# A helical minibinder against a DNA ligase D phosphoesterase domain

A surface that mixes hydrocarbon with charge poses an awkward chemical problem: a binder has to cover the nonpolar groups without stripping water from polar ones and leaving them unpartnered. This site, on the DNA ligase D 3'-phosphoesterase domain-containing protein of Halotalea alkalilenta, was such a surface, with aliphatic side chains on strands and many polar and charged ones on the loops. Every structure and outcome described here was computed, and none was measured in an experiment.

Target sequence: MSRCDEHDSSGETPEGAACYVVHHHAASHDHFDLRLELDGVLKSWALPKGPSLSPGEKRLAIEVADHALDYAGFEGVIPTGRYGAGTVMLWDRGRWWATHPPTPDQLDIALRGEKLHGAWTLKRMSGKRNADGKQWLMIRRHGDDQAVLAPEDRSVLSGRSMDEIAEQGGKRAQPDLFTDDDRA

Starting binder sequence: GEEDDEDEEEIFRAIEEMKKNLYPKYRREGGKLLSEEEYSRVVSFVEEHIEEEDRDDVLLYFDNLVYAQ

Predicted starting complex, target first:
Amino acid sequence: MSRCDEHDSSGETPEGAACYVVHHHAASHDHFDLRLELDGVLKSWALPKGPSLSPGEKRLAIEVADHALDYAGFEGVIPTGRYGAGTVMLWDRGRWWATHPPTPDQLDIALRGEKLHGAWTLKRMSGKRNADGKQWLMIRRHGDDQAVLAPEDRSVLSGRSMDEIAEQGGKRAQPDLFTDDDRA
Amino acid sequence: GEEDDEDEEEIFRAIEEMKKNLYPKYRREGGKLLSEEEYSRVVSFVEEHIEEEDRDDVLLYFDNLVYAQ
């Protein structure tokens, strides 16, 4: 079921740790997507400036549609004419777990990925201007795991850059790695 | 904190300006993509009216608002 388990090189994780991925997506607006396995789906947030990295740093996270679990292993090119068209890189993968009991508006998490390692908070922004509830902050917490700043922009699956994925996927038939329910 | 509230207010303000001035104009039934010319106009509006540090946030939010229906 979990496609993340194939490459959990982080070592020790607690019982109940679940699938975590970050996609880098070259679409109409280049961004990253954080995906956390929870309740049988990939809970997903679009990150316009990428994941927060420096302790205390806060970045906008836009809640988007849940994705099917098998999307976690996807890397390739989404054809022109579909929502999300463009190049998708599997930028990071590993495990996540909650470090405090979740609420509907806050997830305190640990990430144990190949690139990202440490503690974050995902917090839904309060107030009437967030009426649809889709605006969250991804906050890098302080802690002993401060090591990964400026991670390399290459796939953890294939080692390829975004340009390499775009070129190699654009000229050859690729297996369809999506189901219809992976669309936003 | 108080600094967090000011950052949130600025982002909210930028997104509300986009929702008021761009979204009604470019809303598409069924998530139909904007033409290159239409999207250029969206980018131009954002560059003219939105502070530089908020532009990426506003553009990605716009994309999700228009297409993730």

In the starting model of the 69-residue binder, helix 3 lay across target H29, H31, P48, I62 and Y83, while helix 1 met target M125, R129 and Q135. Each step introduced one or more substitutions into the reference, meaning the best design so far, and was judged against it.

## Helix 3, along target Y83 and P48

The first step, Y67->E, was predicted to be harmful. Binder Y67, near the end of helix 3, had rested against target Y83, and with glutamate there the model could not place the binder reliably. A carboxylate is presumably a poor replacement for a broad ring against another aromatic residue. The starting design remained the reference.

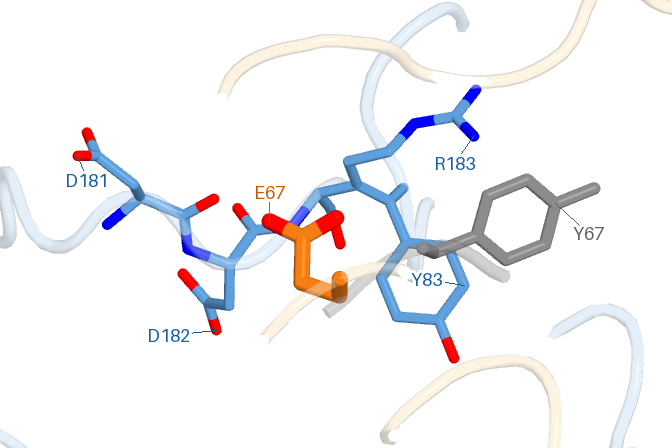
Y67->E near target Y83, with the old side chain in gray, the new one in orange and target residues in blue. Dashes in these pictures mark polar contacts in a single prediction; the text counts only contacts that most of the models share.

N64->Q brought a large predicted gain and became the reference. Binder N64, also on helix 3, had hydrogen-bonded to target Y83; glutamine kept that bond and added packing against target V64. The extra methylene probably let the amide reach its partner while covering more nonpolar surface. Elsewhere, binder I11 came against target L60, and binder D56 lost a backbone hydrogen bond to target H29.

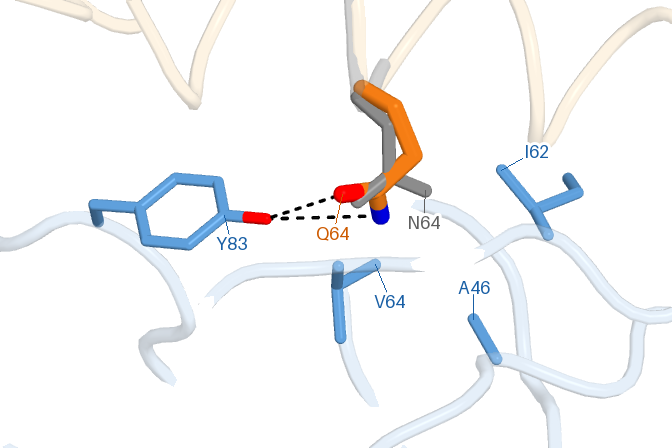
N64->Q with target A46, I62, V64 and Y83.

D56->E was strongly disfavored by the calculation and was dropped. The aspartate, early in helix 3, had packed against target P48, whereas glutamate only grazed target P48 and K49. Binder I11 also lost its contact with target L60. Since the charge was unchanged, the likely problem was length: this position seemed to need a short side chain.

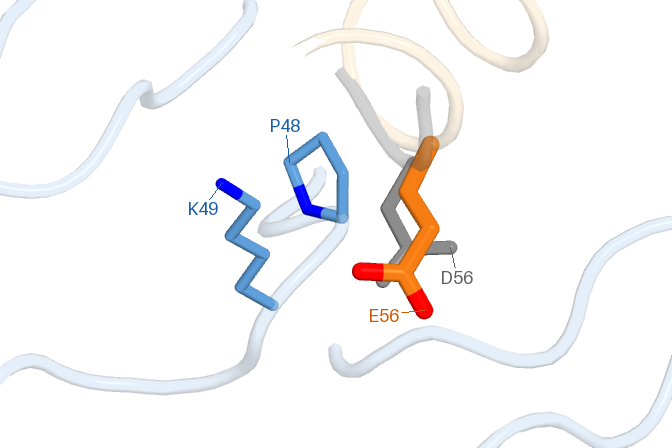
D56->E beside target P48 and K49.

## Helix 2 and the helix 1 face

With Y39->R, the design was expected to be a stronger binder, and it took over as the reference. Binder position 39, on helix 2, only brushed target S28 and H29 with either side chain, so the contacts did not explain the gain. A positive charge may have suited this very acidic binder, but that is conjecture.

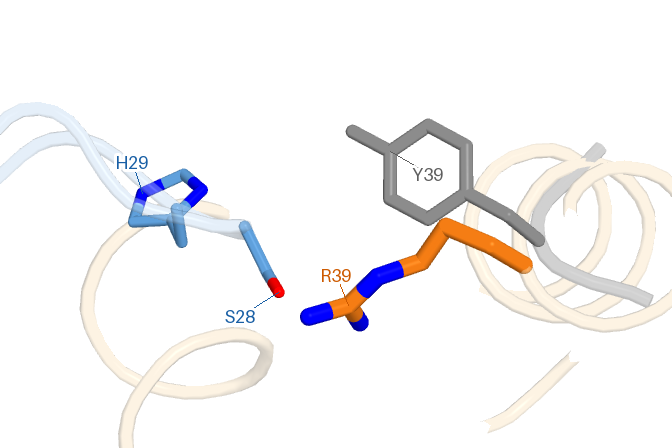
Y39->R near target S28 and H29.

The next step combined F12->K, E16->D and R55->H, for a predicted gain, and all three were carried forward. On helix 1, binder F12 had packed against target M125, R129, N130 and Q135. Lysine retained the M125 and R129 contacts and hydrogen-bonded to the backbone of target S126, as binder E8 now did too. Binder D16 kept the glutamate's packing on target R129 and added a salt bridge, while binder R13 settled against that arginine despite their like charges. Binder position 55, on helix 3, had no lasting target contact before or after. Better polar pairing with the loop is a plausible explanation, though no single substitution could be credited.

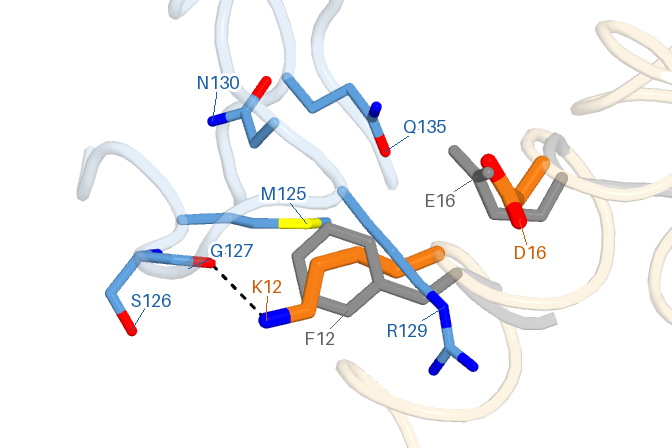
F12->K and E16->D with target M125, S126, R129, N130 and Q135.

## Positions across the three helices

R39->I, E53->M and Y61->K together made the design far less likely to bind, by the model, and were discarded. Binder R39 had been peripheral, but on helix 3 binder E53 had made a backbone hydrogen bond to target K49, and binder Y61 had packed against target I62 and Q135 and hydrogen-bonded to target D132. No dependable bound arrangement emerged for the variant, and this step could not apportion the blame.

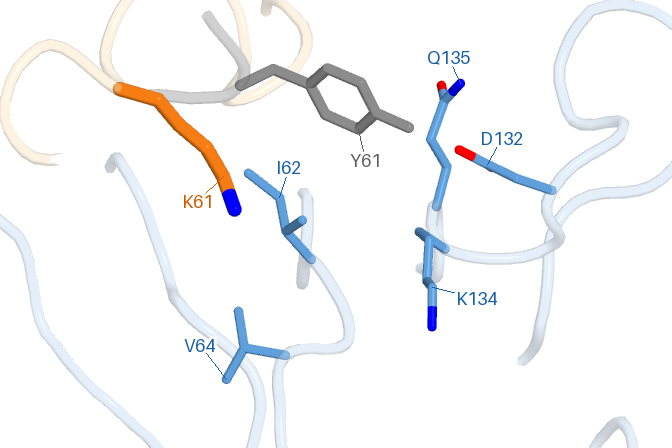
Y61->K, overlaid on the earlier design's pose, with target I62, D132, K134 and Q135.

R39->I alone gave a large predicted loss, again with the binder's placement uncertain. The arginine's glancing approach to target S28 and H29 did not account for this. A hydrophobic, beta-branched residue may have unsettled helix 2 or its surroundings. Since this substitution was enough by itself, the previous step said little about its two companions. R39 stayed.

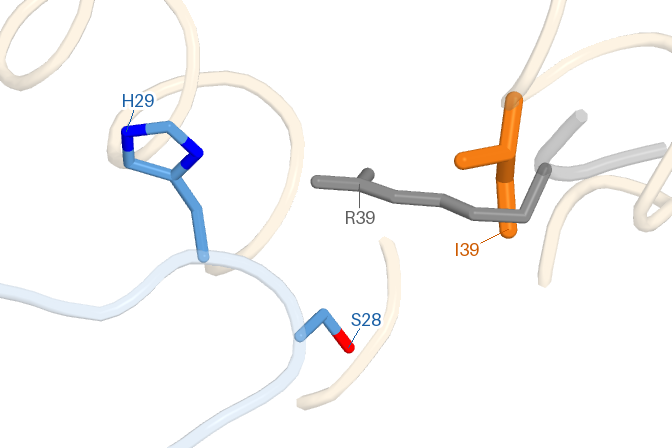
R39->I, overlaid on the earlier design's pose, near target S28 and H29.

The calculation heavily disfavored the combination of E8->A, D57->E and Q64->I, which was not kept. Binder E8 had contacted target M125 and the S126 backbone, binder D57 had packed against target P48 and L60, and binder Q64 had engaged target V64 and Y83. The variant had no well-defined position on the target. Alanine and isoleucine cannot make side-chain hydrogen bonds, and glutamate lengthened a packed residue, so any of them might have contributed.

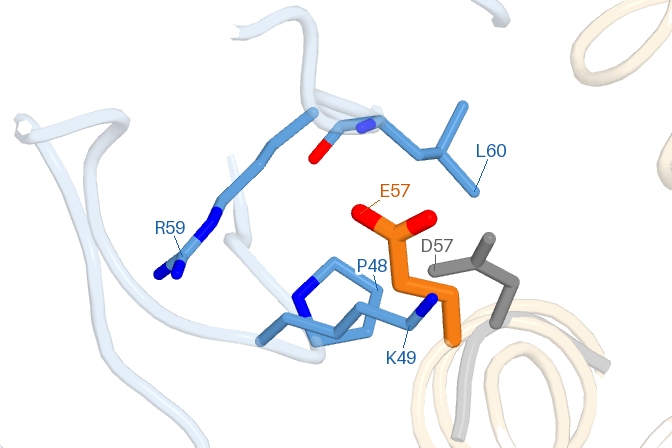
D57->E, overlaid on the earlier design's pose, with target P48, K49, R59 and L60.

I15->F, R39->T and Q69->E were predicted to be very harmful as a set, and the reference stood. Binder I15 had lain against target Q135, R39 had been at the rim, and the terminal Q69 had made no regular contact. The model found no convincing complex. Phenylalanine might have crowded the helix 1 face, but the simultaneous removal of R39 left the cause open.

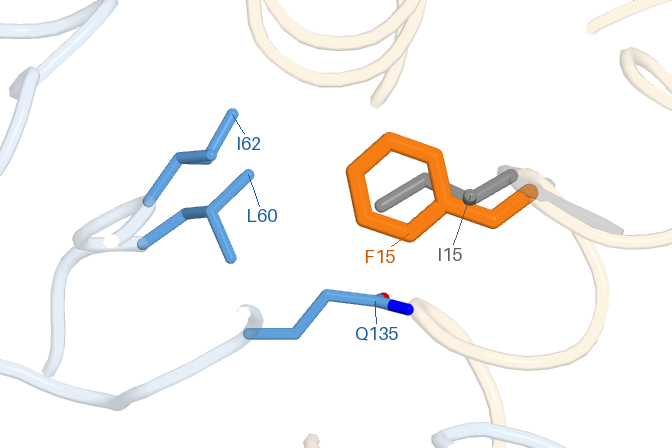
I15->F with target L60, I62 and Q135.

## Helix 1, beside target R129

E9->Q was predicted to be harmless but no improvement, so E9 was retained. The binder's glutamate had formed a salt bridge with target R129; the neutral amide hardly reached it, and binder R13 stopped packing there as well. That bridge was apparently dispensable, perhaps because binder D16 could still supply a countercharge.

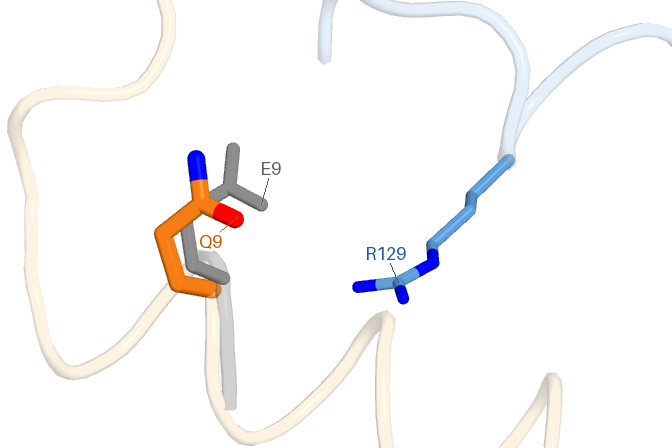
E9->Q beside target R129.

A variant carrying I11->M, D16->S and R39->L was expected to be a much weaker binder and was set aside. Binder I11 had packed against target L60 and M125, and binder D16 had paired with target R129. The variant could not be placed with confidence. Serine removed the charge for that pairing and methionine changed a packed shape, but R39 was again replaced, so no individual cost could be read off.

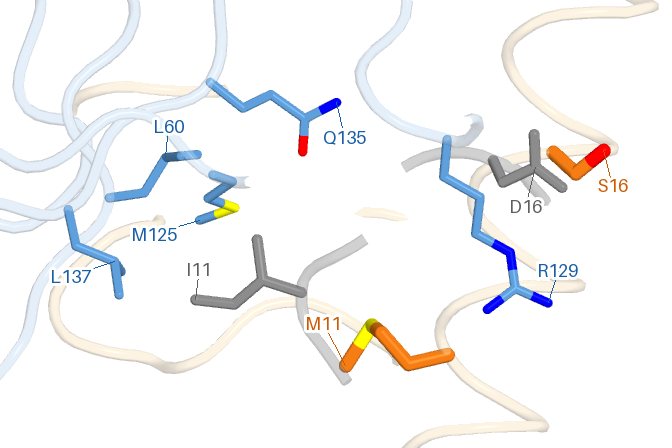
I11->M and D16->S, overlaid on the earlier design's pose, with target L60, M125, R129, Q135 and L137.

## Helix 3, over the strands and flanking loops

For L60->A, the predicted loss was large. Binder L60 had sat in the middle of helix 3, against target H29, H31, A46, P48 and I62, and with alanine the model no longer settled on a binding geometry. A methyl group most likely left this largely nonpolar patch uncovered. The leucine was kept.

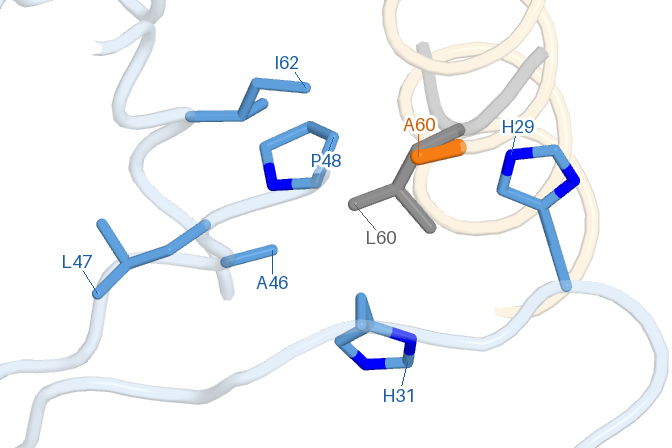
L60->A among target H29, H31, A46, P48 and I62.

Y61->E left the design much less likely to bind, by the model, and was rejected. The binder's tyrosine had offered its ring to target I62 and Q135 and a hydrogen bond to target D132. With glutamate, no reliable complex was obtained. It would have removed the ring and brought negative charge toward an aspartate, either of which could explain the result.

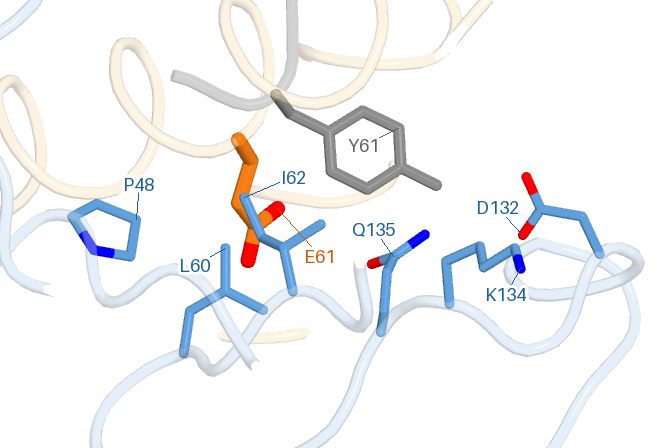
Y61->E, overlaid on the earlier design's pose, with target I62, D132, K134 and Q135.

D63->N produced essentially no predicted change and was not adopted. Binder D63 had only skimmed target S28, H29 and Y83. Asparagine packed against target Y83, while binder D56 lost its contact with target K49. The charge at this edge position seemed to matter little.

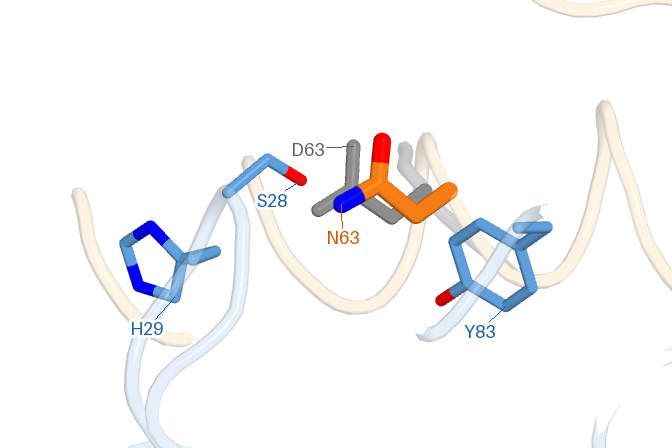
D63->N with target S28, H29 and Y83.

The calculation neither favored nor disfavored L59->V, so the reference was unchanged. Both binder side chains packed against target H29, although with valine binder D56 no longer packed against target H29 or K49. A smaller aliphatic group appeared sufficient here.

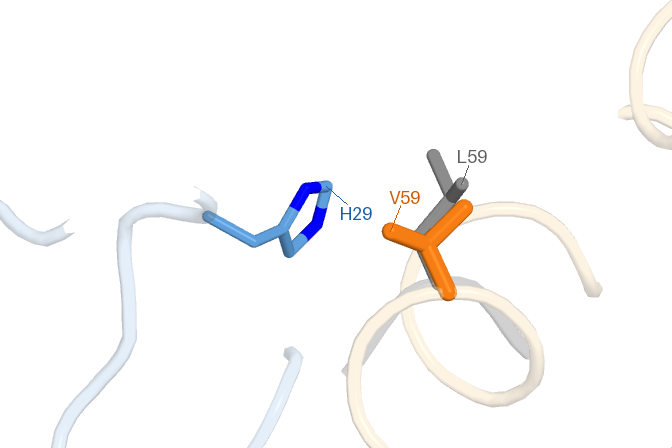
L59->V against target H29.

L60->Y was predicted to be severely harmful and went no further. The binder's tyrosine touched the same target residues as leucine had: H29, H31, A46, P48 and I62. Binder D57 gained packing on target K49, and binder R13 lost its packing on target R129. These shifts alone did not explain so large an effect. Taken with the alanine result, it suggested a site selective for size and shape, where a rigid ring with a hydroxyl fitted poorly.

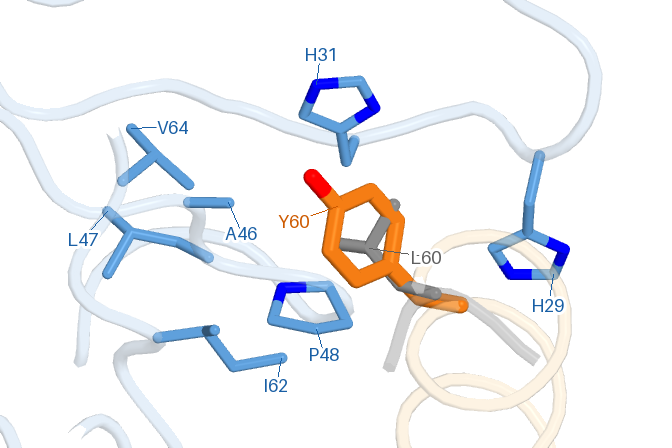
L60->Y among target H29, H31, A46, P48, I62 and V64.

## The rim, near target R129, Y83 and K49

Combining K19->R, D63->N and Y67->F led to a large predicted loss, and none was retained. Binder K19, on helix 1, had just grazed target R129, binder D63 had been marginal, and binder Y67 had packed against target Y83. The variant's location on the target was uncertain. Because D63->N had been neutral alone, suspicion fell on the new arginine near target R129, the missing tyrosine hydroxyl, or the combination.

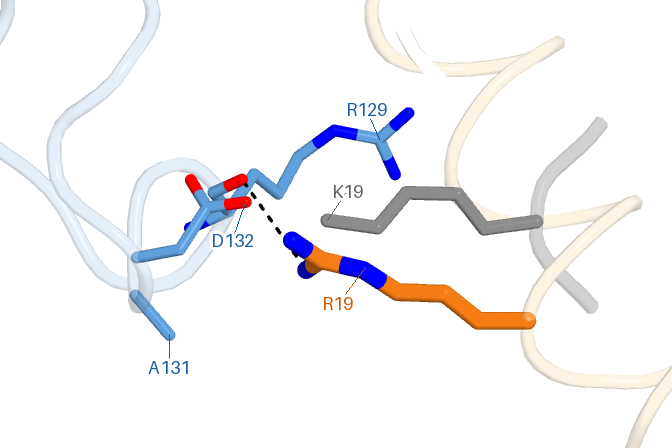
K19->R near target R129, A131 and D132.

With E53->R, the design was about as likely to bind as before, by the model, and the reference stayed. The backbone hydrogen bond between binder position 53 and target K49 survived, although binder R13 and D56 lost packing on target R129 and K49, respectively. A contact made through the main chain would explain why even a charge reversal was tolerated.

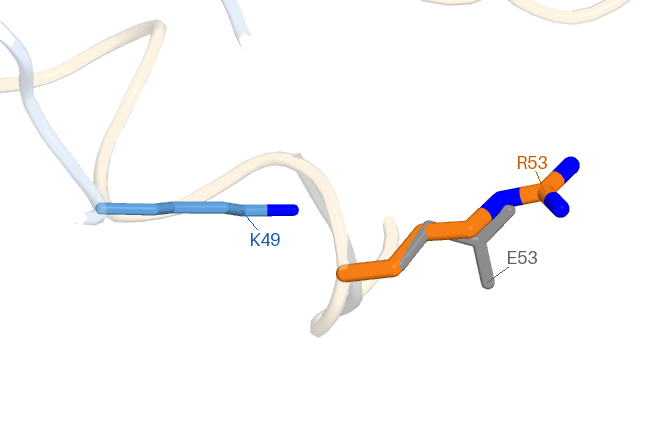
E53->R beside target K49.

## What the target wants from a binder

The best design carried N64->Q, Y39->R, F12->K, E16->D and R55->H. It was expected to be a much stronger binder than the starting design, and its interface was modelled with confidence.

Final binder sequence: GEEDDEDEEEIKRAIDEMKKNLYPKYRREGGKLLSEEERSRVVSFVEEHIEEEDHDDVLLYFDQLVYAQ

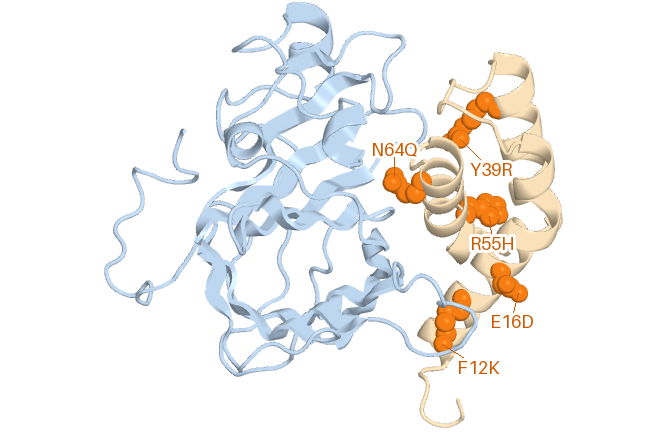
The final complex, with the target in pale blue, the binder in pale orange and side chains that differ from the start as orange spheres.

The predictions favored an interface carried by helix 3: leucine at binder position 60 against target H31, A46, P48 and I62, tyrosine at 61 between target I62 and D132, and glutamine at 64 reaching target V64 and Y83. They also preferred a short aspartate at binder 56 beside target P48, and tyrosine at 67 against target Y83.

On helix 1, the favored design placed binder I11 and I15 against target L60, M125 and Q135, with K12 and D16 as polar partners for the target loop bearing S126 and R129, though these were never tested singly. Arginine was preferred at binder 39, for reasons the contacts did not reveal. Binder positions 9, 53, 59 and 63 each tolerated the single substitution tried.

The calculations argued against shrinking or enlarging binder L60, lengthening D56, replacing Y61 or Y67 with glutamate, and putting isoleucine at 39. Overall, they favored closely fitted nonpolar side chains over the target's strands, surrounded by polar groups of the right length to meet its loops.